Side-chain edits in a minibinder against a DUF4007 domain-containing protein

An acidic loop residue, the first of two consecutive glutamates, marks this site on a DUF4007 domain-containing protein from Actinomycetes. Around it lie aromatic and leucine side chains and several other charged groups. The structures and outcomes described here were all computed, by predicting each complex and evaluating its interface, and none was measured.

The target sequence, possibly one domain of the protein, was: MSDSRLGEAALFSFARHETFAPRFGWLHKAYMQVKRDQGAFLAVDAPVRFGVGKNMVYSMRYWARAFKLTREHSPTKGTQAKFSYPTWEARWLLDEDGADPYLEENGSLWLLHWWLVSSRPGAKSHAPAWYTAFHLAPFSRFTVADMTQVVTRHVNFSYDKSPEEASIVKDIECLTKMYARSAPEKAGSPGSYEDLLACPFRDLDLLTFVGTRGNAEWQFTSGHRTSLPARILAYACLDYAAKFSRQANSISVARLANEPGSPGRAFRVRENEIVIALQKVTADHPQLDLTEALGQRSLAFMADPFDLAWEVLDEQYDFVTRRPHFPTREEWAAEFPKLAKAEQKELATKATDATDPDATTDTLFAKETA

The starting binder, a helical chain of 64 residues, was: DEEYLEYLRRRATELFEEIISNPNSYDKEDLKEIAKLYNFAMESDDEDFFYFLIRLMRRILRRR

Here is the predicted structure of the unmutated complex.
């Protein structure tokens, strides 16, 4: 509905990756460095700390932010320099006691992909070209020129400014490097080690090269995803419902499959694949149900869909059993006072429960009492 | 840095040992390829290659 427009779903951000597709080691390394020093990306010795060249430092900073693993905030009022601080999601995923510190699970690739291309409650996409390609483009097969034209149109409609066209081209070229495997030299091989080391998201198989050597063309794939866990898909469905159907007790499968911003568009799955995944997940979850009326299926939820989304996600990783002493969002935010203040205001704005401002005007805005 | 690489080495070794402890669960040519890749990873100490290898071994373990 209102988020069918790019400007409502994504921030104005183009060509910030310095032409580099993300590497898996970059996300863990960014998290660990930022946890220790929120100014790490701005340090004079950042290339030494991160073990990469200066342009790769800029790229790591962008990708960490784009996957919603960091947020940027000025450490002092009036400064333009922005420190990076790790989100609770990054703490949940990447710390030593996190869900998947080494990103070994296929579900973690799909989860990171969702975080990149979704507009979640309180977190717009930092990747408007990716959002357009997955959610707004009217075709499944394209050249760089085709997709550049579509992104340019949505940018011009949505923002008061436009980037150079070359910046959009760089984003689309980066997107194809990120998701499309190079043609394998042998059938059944894992592909060239250099290609696979460059970007693990090629394992999602969302994009297939279908052109010729002189006329490169790509096609989005769709259908059953053997590497996509049912609980990751259900998480994304509930995460989407938290933004677009939070006050209702349900959301139709047709919306989950077909709307701009939906899991169906992001993961390139159809209604049937969503139904199959939701049948598995709701069977064991008393606050979730898959209902049917007049041949139309809906996901019903008896509690806040944001909270249920994270319960389902925790189940995928057996997280609560394996990590019984994990910090809450409030406890994590309190370790970063500037992040905690901004996140608390954002959470309070979305929550229906108002906090008394006078009770929270002491010197520690981010501190939460249990 | 060196602590980070130590975690990757340890994790790769754990997964490799899990695979070779049940060799009849896997194709012999896959086991040979994994052994070659493991030896290469341990010699090179390349962070990105360790991530690739860890993911490859997890894929193989899931097929078990």
């Amino acid at each position: 509905m209102s988020d069918s427009r790019l400007g409502e779903a994504a921030l104005f951000s183009f060509a910030r990756h310095e032409t580099f597709a993300p590497r898996f080691g970059w996300l863990h390394k960014a998290y660990m460095q930022v946890k220790r020093d929120q100014g790490a990306f701005l340090a004079v010795d950042a290339p030494v700390r991160f073990g990469v060249g200066k342009n790769m430092v800029y790229s790591m900073r962008y990708w960490a932010r784009a996957f919603k693993l960091t947020r940027e905030h000025s450490p002092t009022k009036g400064t333009q320099a922005k420190f990076s601080y790790p989100t609770w999601e990054a703490r949940w995923l990447l710390d030593e006691d996190g869900a998947d510190p080494y990103l070994e699970e296929n579900g973690s690739l799909w989860l990171l992909h969702w975080w990149l291309v979704s507009s979640r409650p309180g977190a717009k996409s930092h990747a408007p070209a990716w959002y357009t390609a997955f959610h707004l483009a009217p075709f499944s097969r394209f050249t760089v020129a085709d997709m550049t034209q579509v992104v340019t149109r949505h940018v011009n409609f949505s923002y008061d400014k436009s980037p150079e066209e070359a910046s959009i081209v760089k984003d689309i070229e980066c997107l194809t490097k990120m998701y499309a495997r190079s043609a394998p030299e042998k059938a059944g091989s894992p592909g060239s080690y250099e290609d696979l080391l460059a970007c693990p998201f090629r394992d999602l198989d969302l994009l297939t090269f279908v052109g010729t050597r002189g006329n490169a063309e790509w096609q989005f794939t769709s259908g059953h995803r053997t590497s996509l866990p049912a609980r990751i898909l259900a998480y994304a469905c509930l995460d989407y419902a938290a933004k677009f159907s939070r006050q209702a007790n349900s959301i139709s499968v047709a919306r989950l499959a077909n709307e701009p911003g939906s899991p169906g568009r992001a993961f390139r799955v159809r209604e049937n694949e969503i139904v199959i995944a939701l049948q598995k997940v709701t069977a064991d979850h008393p606050q979730l149900d898959l209902t049917e009326a007049l041949g139309q299926r809906s996901l019903a939820f008896m509690a806040d869909p944001f909270d249920l989304a994270w319960e389902v996600l925790d189940e995928q990783y057996d997280f609560v059993t394996r990590r019984p002493h994990f910090p809450t969002r409030e406890e994590w935010a309190a370790e970063f006072p500037k992040l905690a203040k901004a996140e608390q205001k954002e959470l309070a704005t979305k929550a229906t429960d108002a906090t008394d401002p006078d009770a929270t005007t002491d010197t520690l805005f981010a501190k939460e009492t249990a | 840095d060196e602590e980070y690489l130590e975690y990757l080495r340890r994790r790769a070794t754990e997964l490799f040992e899990e695979i070779i402890s049940n060799p009849n669960s896997y194709d012999k040519e896959d086991l040979k390829e994994i052994a070659k890749l493991y030896n290469f990873a341990m010699e090179s100490d390349d962070e990105d290659f360790f991530y690739f290898l860890i993911r490859l071994m997890r894929r193989i373990l899931r097929r078990r």

At the start, the binder's third helix made most of the contacts. Its Tyr51 lay against the target's Phe24, Gly25, His28 and Tyr102, its Phe52 against Tyr193, Leu196 and Leu197, and its arginines paired with Glu104, Glu105 and Asp203. Each design was made from the best design so far and compared with it.

Glu33Pro, in the binder's second helix, scored below the starting design. The glutamate had only grazed the target's Tyr193, and the variant could not be placed with confidence. Proline lacks the amide hydrogen used in helical hydrogen bonding, so the cost may have come from a distorted helix. The edit was dropped.

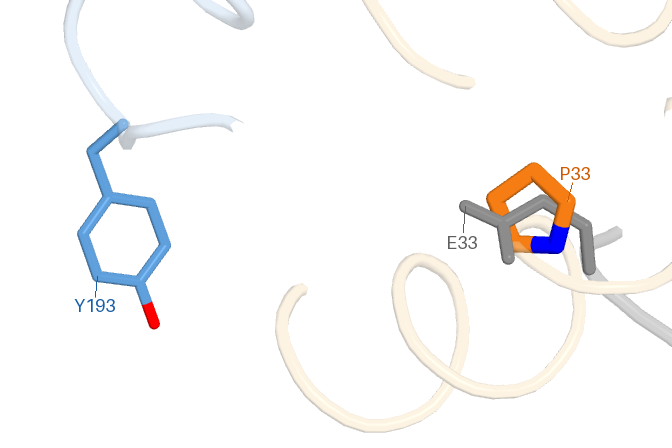
Glu33Pro beside the target's Tyr193, with the old side chain in gray, the new one in orange and target residues in blue. These views use one predicted model apiece and draw its polar contacts as dashes; a bond that most other predictions lack is treated as absent in the text.

Phe49His, in the third helix, left computed binding about level. The phenylalanine had rested on the target's Tyr193. Histidine is a smaller, more polar ring, but without a reliable pose it was unclear whether it kept that contact. Phe49 was retained.

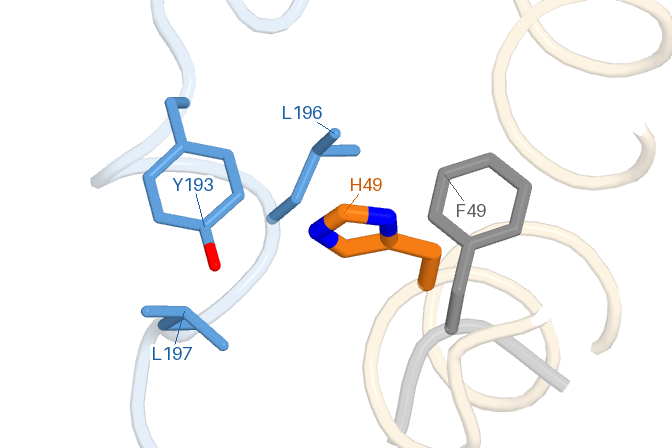
Phe49His with the target's Tyr193, Leu196 and Leu197.

With Leu37Arg, computed binding went down. This second-helix leucine had also leaned on the target's Tyr193, and the variant's position was uncertain. A long, charged side chain probably suited that nonpolar contact less well, and the starting design remained the best so far.

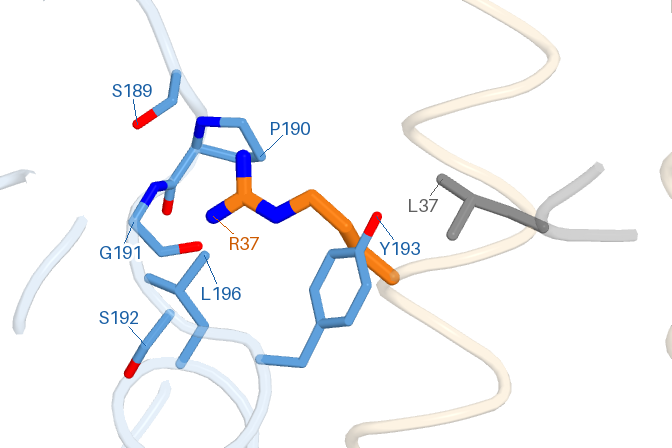
Leu37Arg laid onto the earlier pose, near the target's Ser189 to Tyr193 and Leu196.

Arg55Tyr gave a large predicted gain. In the third helix, the arginine had touched the target's Phe24 and Leu109, hydrogen-bonded to Asn106 and formed a salt bridge with Asp203. Tyrosine lay against Phe24, Glu104 and Leu196, while the binder's Asp48 gained a salt bridge to the target's Lys29. A broad ring apparently served this partly hydrophobic spot well enough to outweigh the lost charge pair. This became the best design so far.

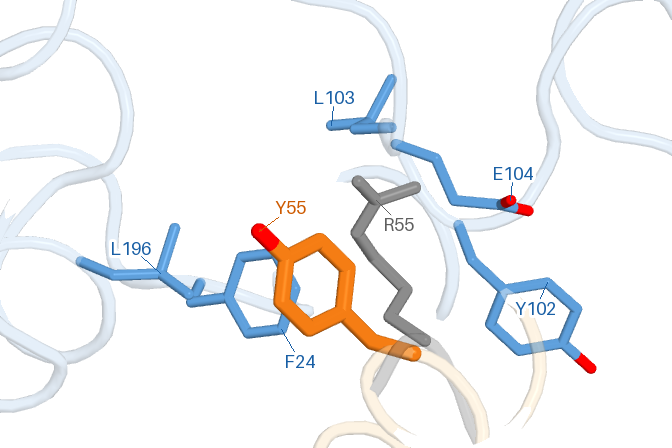
Arg55Tyr, with the old binder laid onto the new pose, among the target's Phe24, Tyr102, Leu103, Glu104 and Leu196.

Asp48Glu, also in the third helix, was predicted to destabilize the complex. The aspartate had paired with the target's Lys29, whereas glutamate, one methylene longer, paired with Arg23 and touched Phe24. The binder shifted too: its Tyr7 and Leu8 met Tyr102 and its Arg11 paired with Glu104, while its Glu3 left Arg36 and Tyr7 left Met32. These exchanges offered no clear reason for the loss, and the design was set aside.

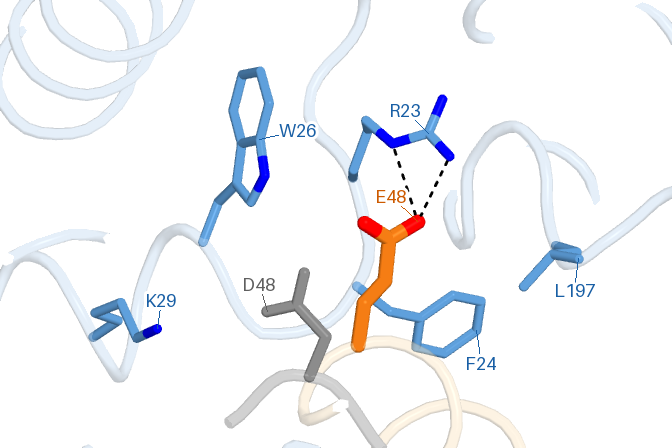
Asp48Glu with the target's Arg23, Phe24, Trp26, Lys29 and Leu197.

Tyr51Leu + Tyr55Leu scored far below the best design so far. The binder's Tyr51 had covered the target's Phe24, Gly25, His28 and Tyr102 and hydrogen-bonded to the backbone of Pro101, and Tyr55 had adjoined it on Phe24. No dependable pose emerged. Leucine offers neither a flat ring nor a hydroxyl, which may explain the loss, although the two edits could not be separated. Both tyrosines stayed.

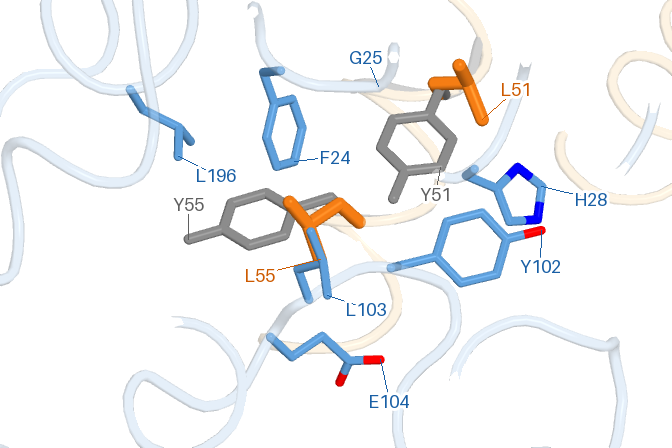
Tyr51Leu + Tyr55Leu laid onto the earlier pose, with the target's Phe24, Gly25, His28, Tyr102, Leu103, Glu104 and Leu196.

Tyr51His + Leu56Val brought a predicted loss. Histidine kept the target's Phe24, Gly25 and Tyr102 but lost His28, and its backbone hydrogen bond moved from Pro101 to Tyr102. Valine touched Tyr193, as leucine had. The pose shifted, adding a hydrogen bond from the binder's Asp30 to Tyr193 and rearranging first-helix contacts. Either smaller side chain may have filled the interface less completely, and neither was kept.

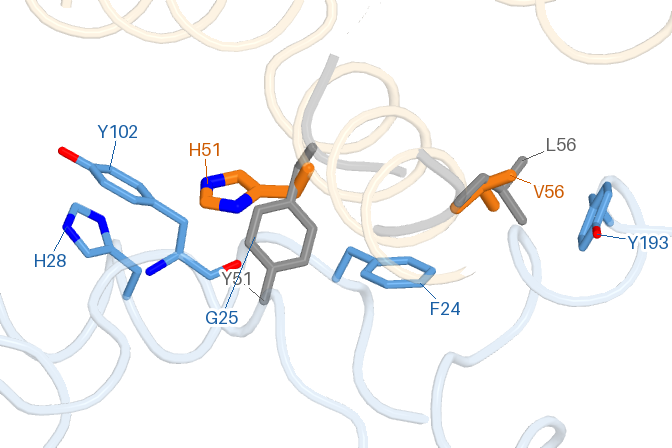
Tyr51His + Leu56Val, with the old binder laid onto the new pose, near the target's Phe24, Gly25, His28, Tyr102 and Tyr193.

Computed binding fell sharply with Arg58Tyr + Arg62Tyr. Both third-helix arginines had formed salt bridges with the target's Glu104, and Arg62 with Glu105 as well. The variant had no trustworthy placement. Removing two positive charges opposite an acidic loop was a likely cause, and the pair was discarded.

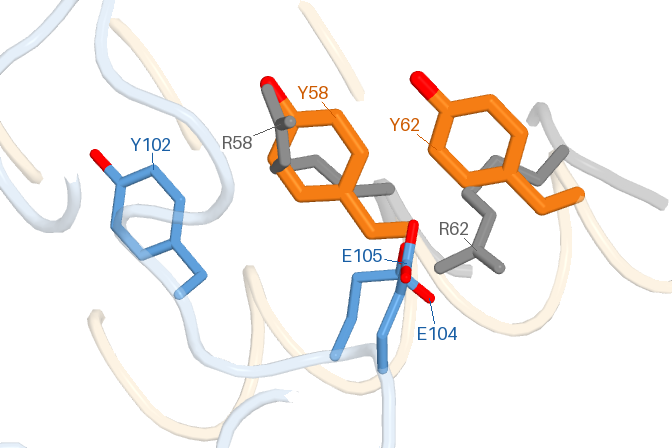
Arg58Tyr + Arg62Tyr with the target's Tyr102, Glu104 and Glu105.

Tyr7Glu + Glu33Phe was predicted to destabilize the complex greatly. The first-helix tyrosine had lain on the target's Met32 and Glu96, while Glu33 had barely reached Tyr193. A new glutamate might have been repelled by Glu96, but the pose was unresolved and the phenylalanine could also have contributed. Neither edit was carried forward.

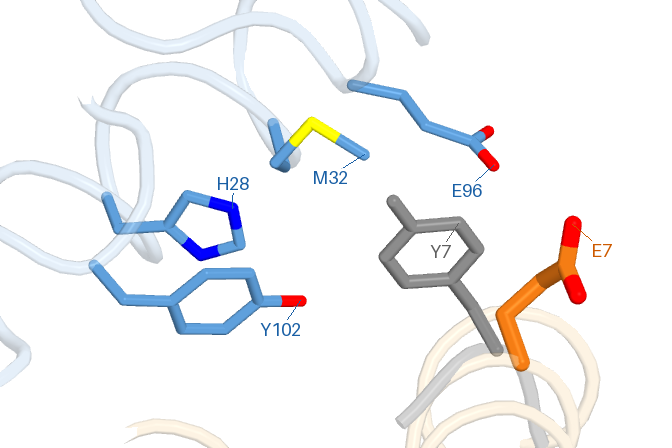
Tyr7Glu laid onto the earlier pose, near the target's His28, Met32, Glu96 and Tyr102.

Arg58Lys produced a large predicted loss. The arginine had rested on the target's Tyr102 and Glu104, forming a salt bridge with the latter, and the lysine variant could not be positioned confidently. Since charge was conserved, the result suggested a need for arginine's reach or its flat guanidinium group, which can donate several hydrogen bonds. Arg58 stayed.

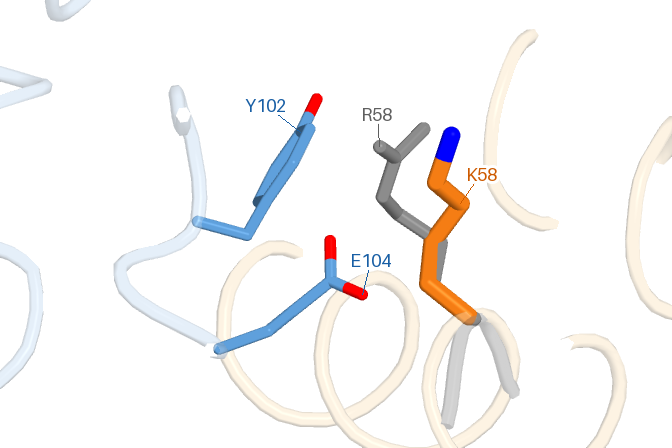
Arg58Lys laid onto the earlier pose, beside the target's Tyr102 and Glu104.

Glu3Thr + Ile54Phe scored well below the best design so far, by a wide margin. The binder's Glu3 had paired with the target's Arg36, and its Ile54 had touched Tyr102. Threonine could not supply that salt bridge and phenylalanine may have crowded the loop, but no reliable pose was available to support either idea. Both edits were dropped.

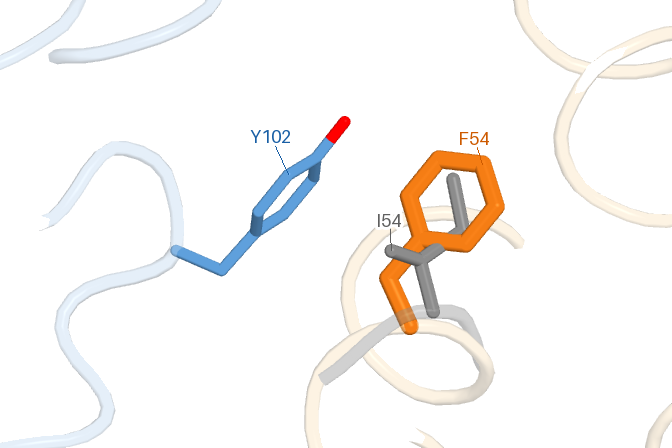
Ile54Phe laid onto the earlier pose, next to the target's Tyr102.

Tyr4Leu, in the first helix, was predicted to stabilize the complex. The tyrosine had hydrogen-bonded to the target's His28 and touched Lys29 and Met32, and leucine kept only the latter two contacts. The binder moved, bringing its Tyr7 and Leu8 onto Tyr102 and its Arg11 to Glu104, while giving up Arg36 and the contact of Tyr7 with Met32. The smaller side chain may have let the helix settle better, though a similar shift had accompanied the loss with Asp48Glu. This became the best design so far.

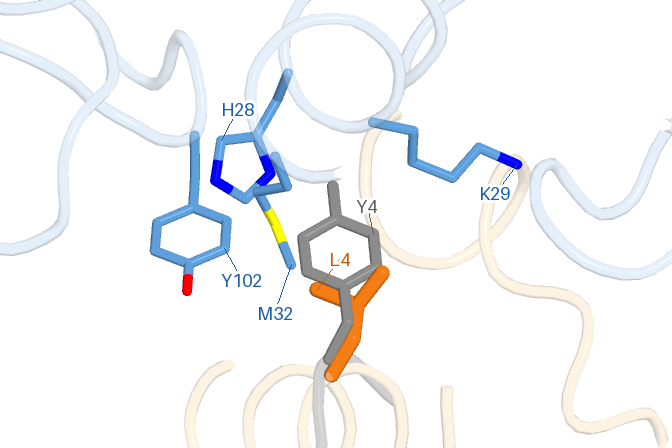
Tyr4Leu, with the old binder laid onto the new pose, near the target's His28, Lys29, Met32 and Tyr102.

With Asp48Glu + Arg59Lys, computed binding went up. The aspartate's hydrogen bond to the target's Trp26 and salt bridge to Lys29 gave way to glutamate lying against Arg23 and Phe24. Lysine, like arginine, paired with Asp203 and sat near the like-charged Arg181. The contacts did not explain the gain. Asp48Glu alone had scored lower before Leu4 was present, so the lysine, the new background or the combination could have been responsible. Both edits were carried forward.

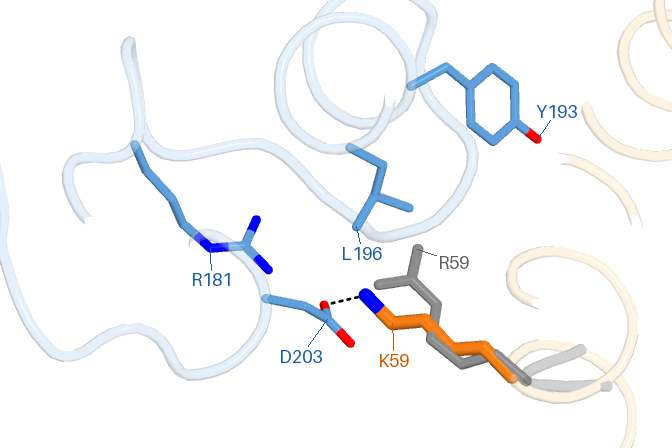
Arg59Lys with the target's Arg181, Tyr193, Leu196 and Asp203.

Tyr26Phe made no appreciable predicted difference. Neither ring at this binder loop position touched the target consistently, so the hydroxyl probably mattered little at the interface. The edit was not kept.

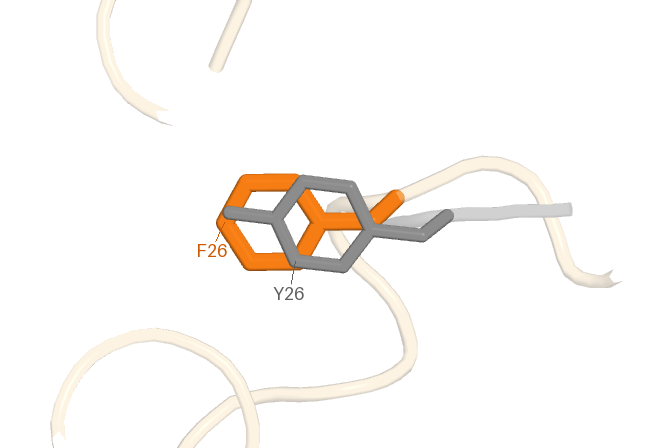
Tyr26Phe, with no target residue close enough to be drawn.

The best design overall carried Tyr4Leu + Asp48Glu + Arg55Tyr + Arg59Lys and scored far above the start, with a confidently predicted interface. Its sequence was: DEELLEYLRRRATELFEEIISNPNSYDKEDLKEIAKLYNFAMESDDEEFFYFLIYLMRKILRRR

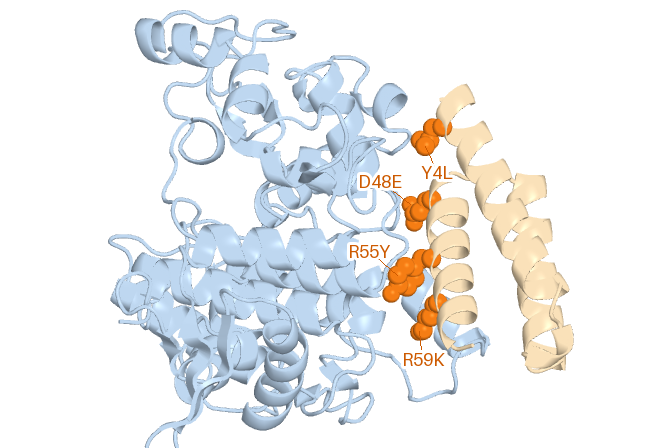
The final complex, with the target in pale blue, the binder in pale orange and side chains that differ from the start as orange spheres.

For this target, the predictions favored a third helix with an aromatic core. The binder's Tyr51, Phe52 (never edited) and Tyr55 shared the target's Phe24, and in the final model Tyr55 also hydrogen-bonded to Asn106 and Asp203. Beside this core, they favored arginines at binder positions 58 and 62 facing the target's Glu104 and Glu105, while lysine was accommodated at 59 opposite Asp203. Leucine was preferred to tyrosine at binder position 4, and to arginine at 37 against the target's Tyr193. The predictions argued against proline at position 33, tyrosine replacing both arginines at 58 and 62, and even lysine at 58. Designs that shrank Tyr51 also scored lower, although that position was only changed alongside another.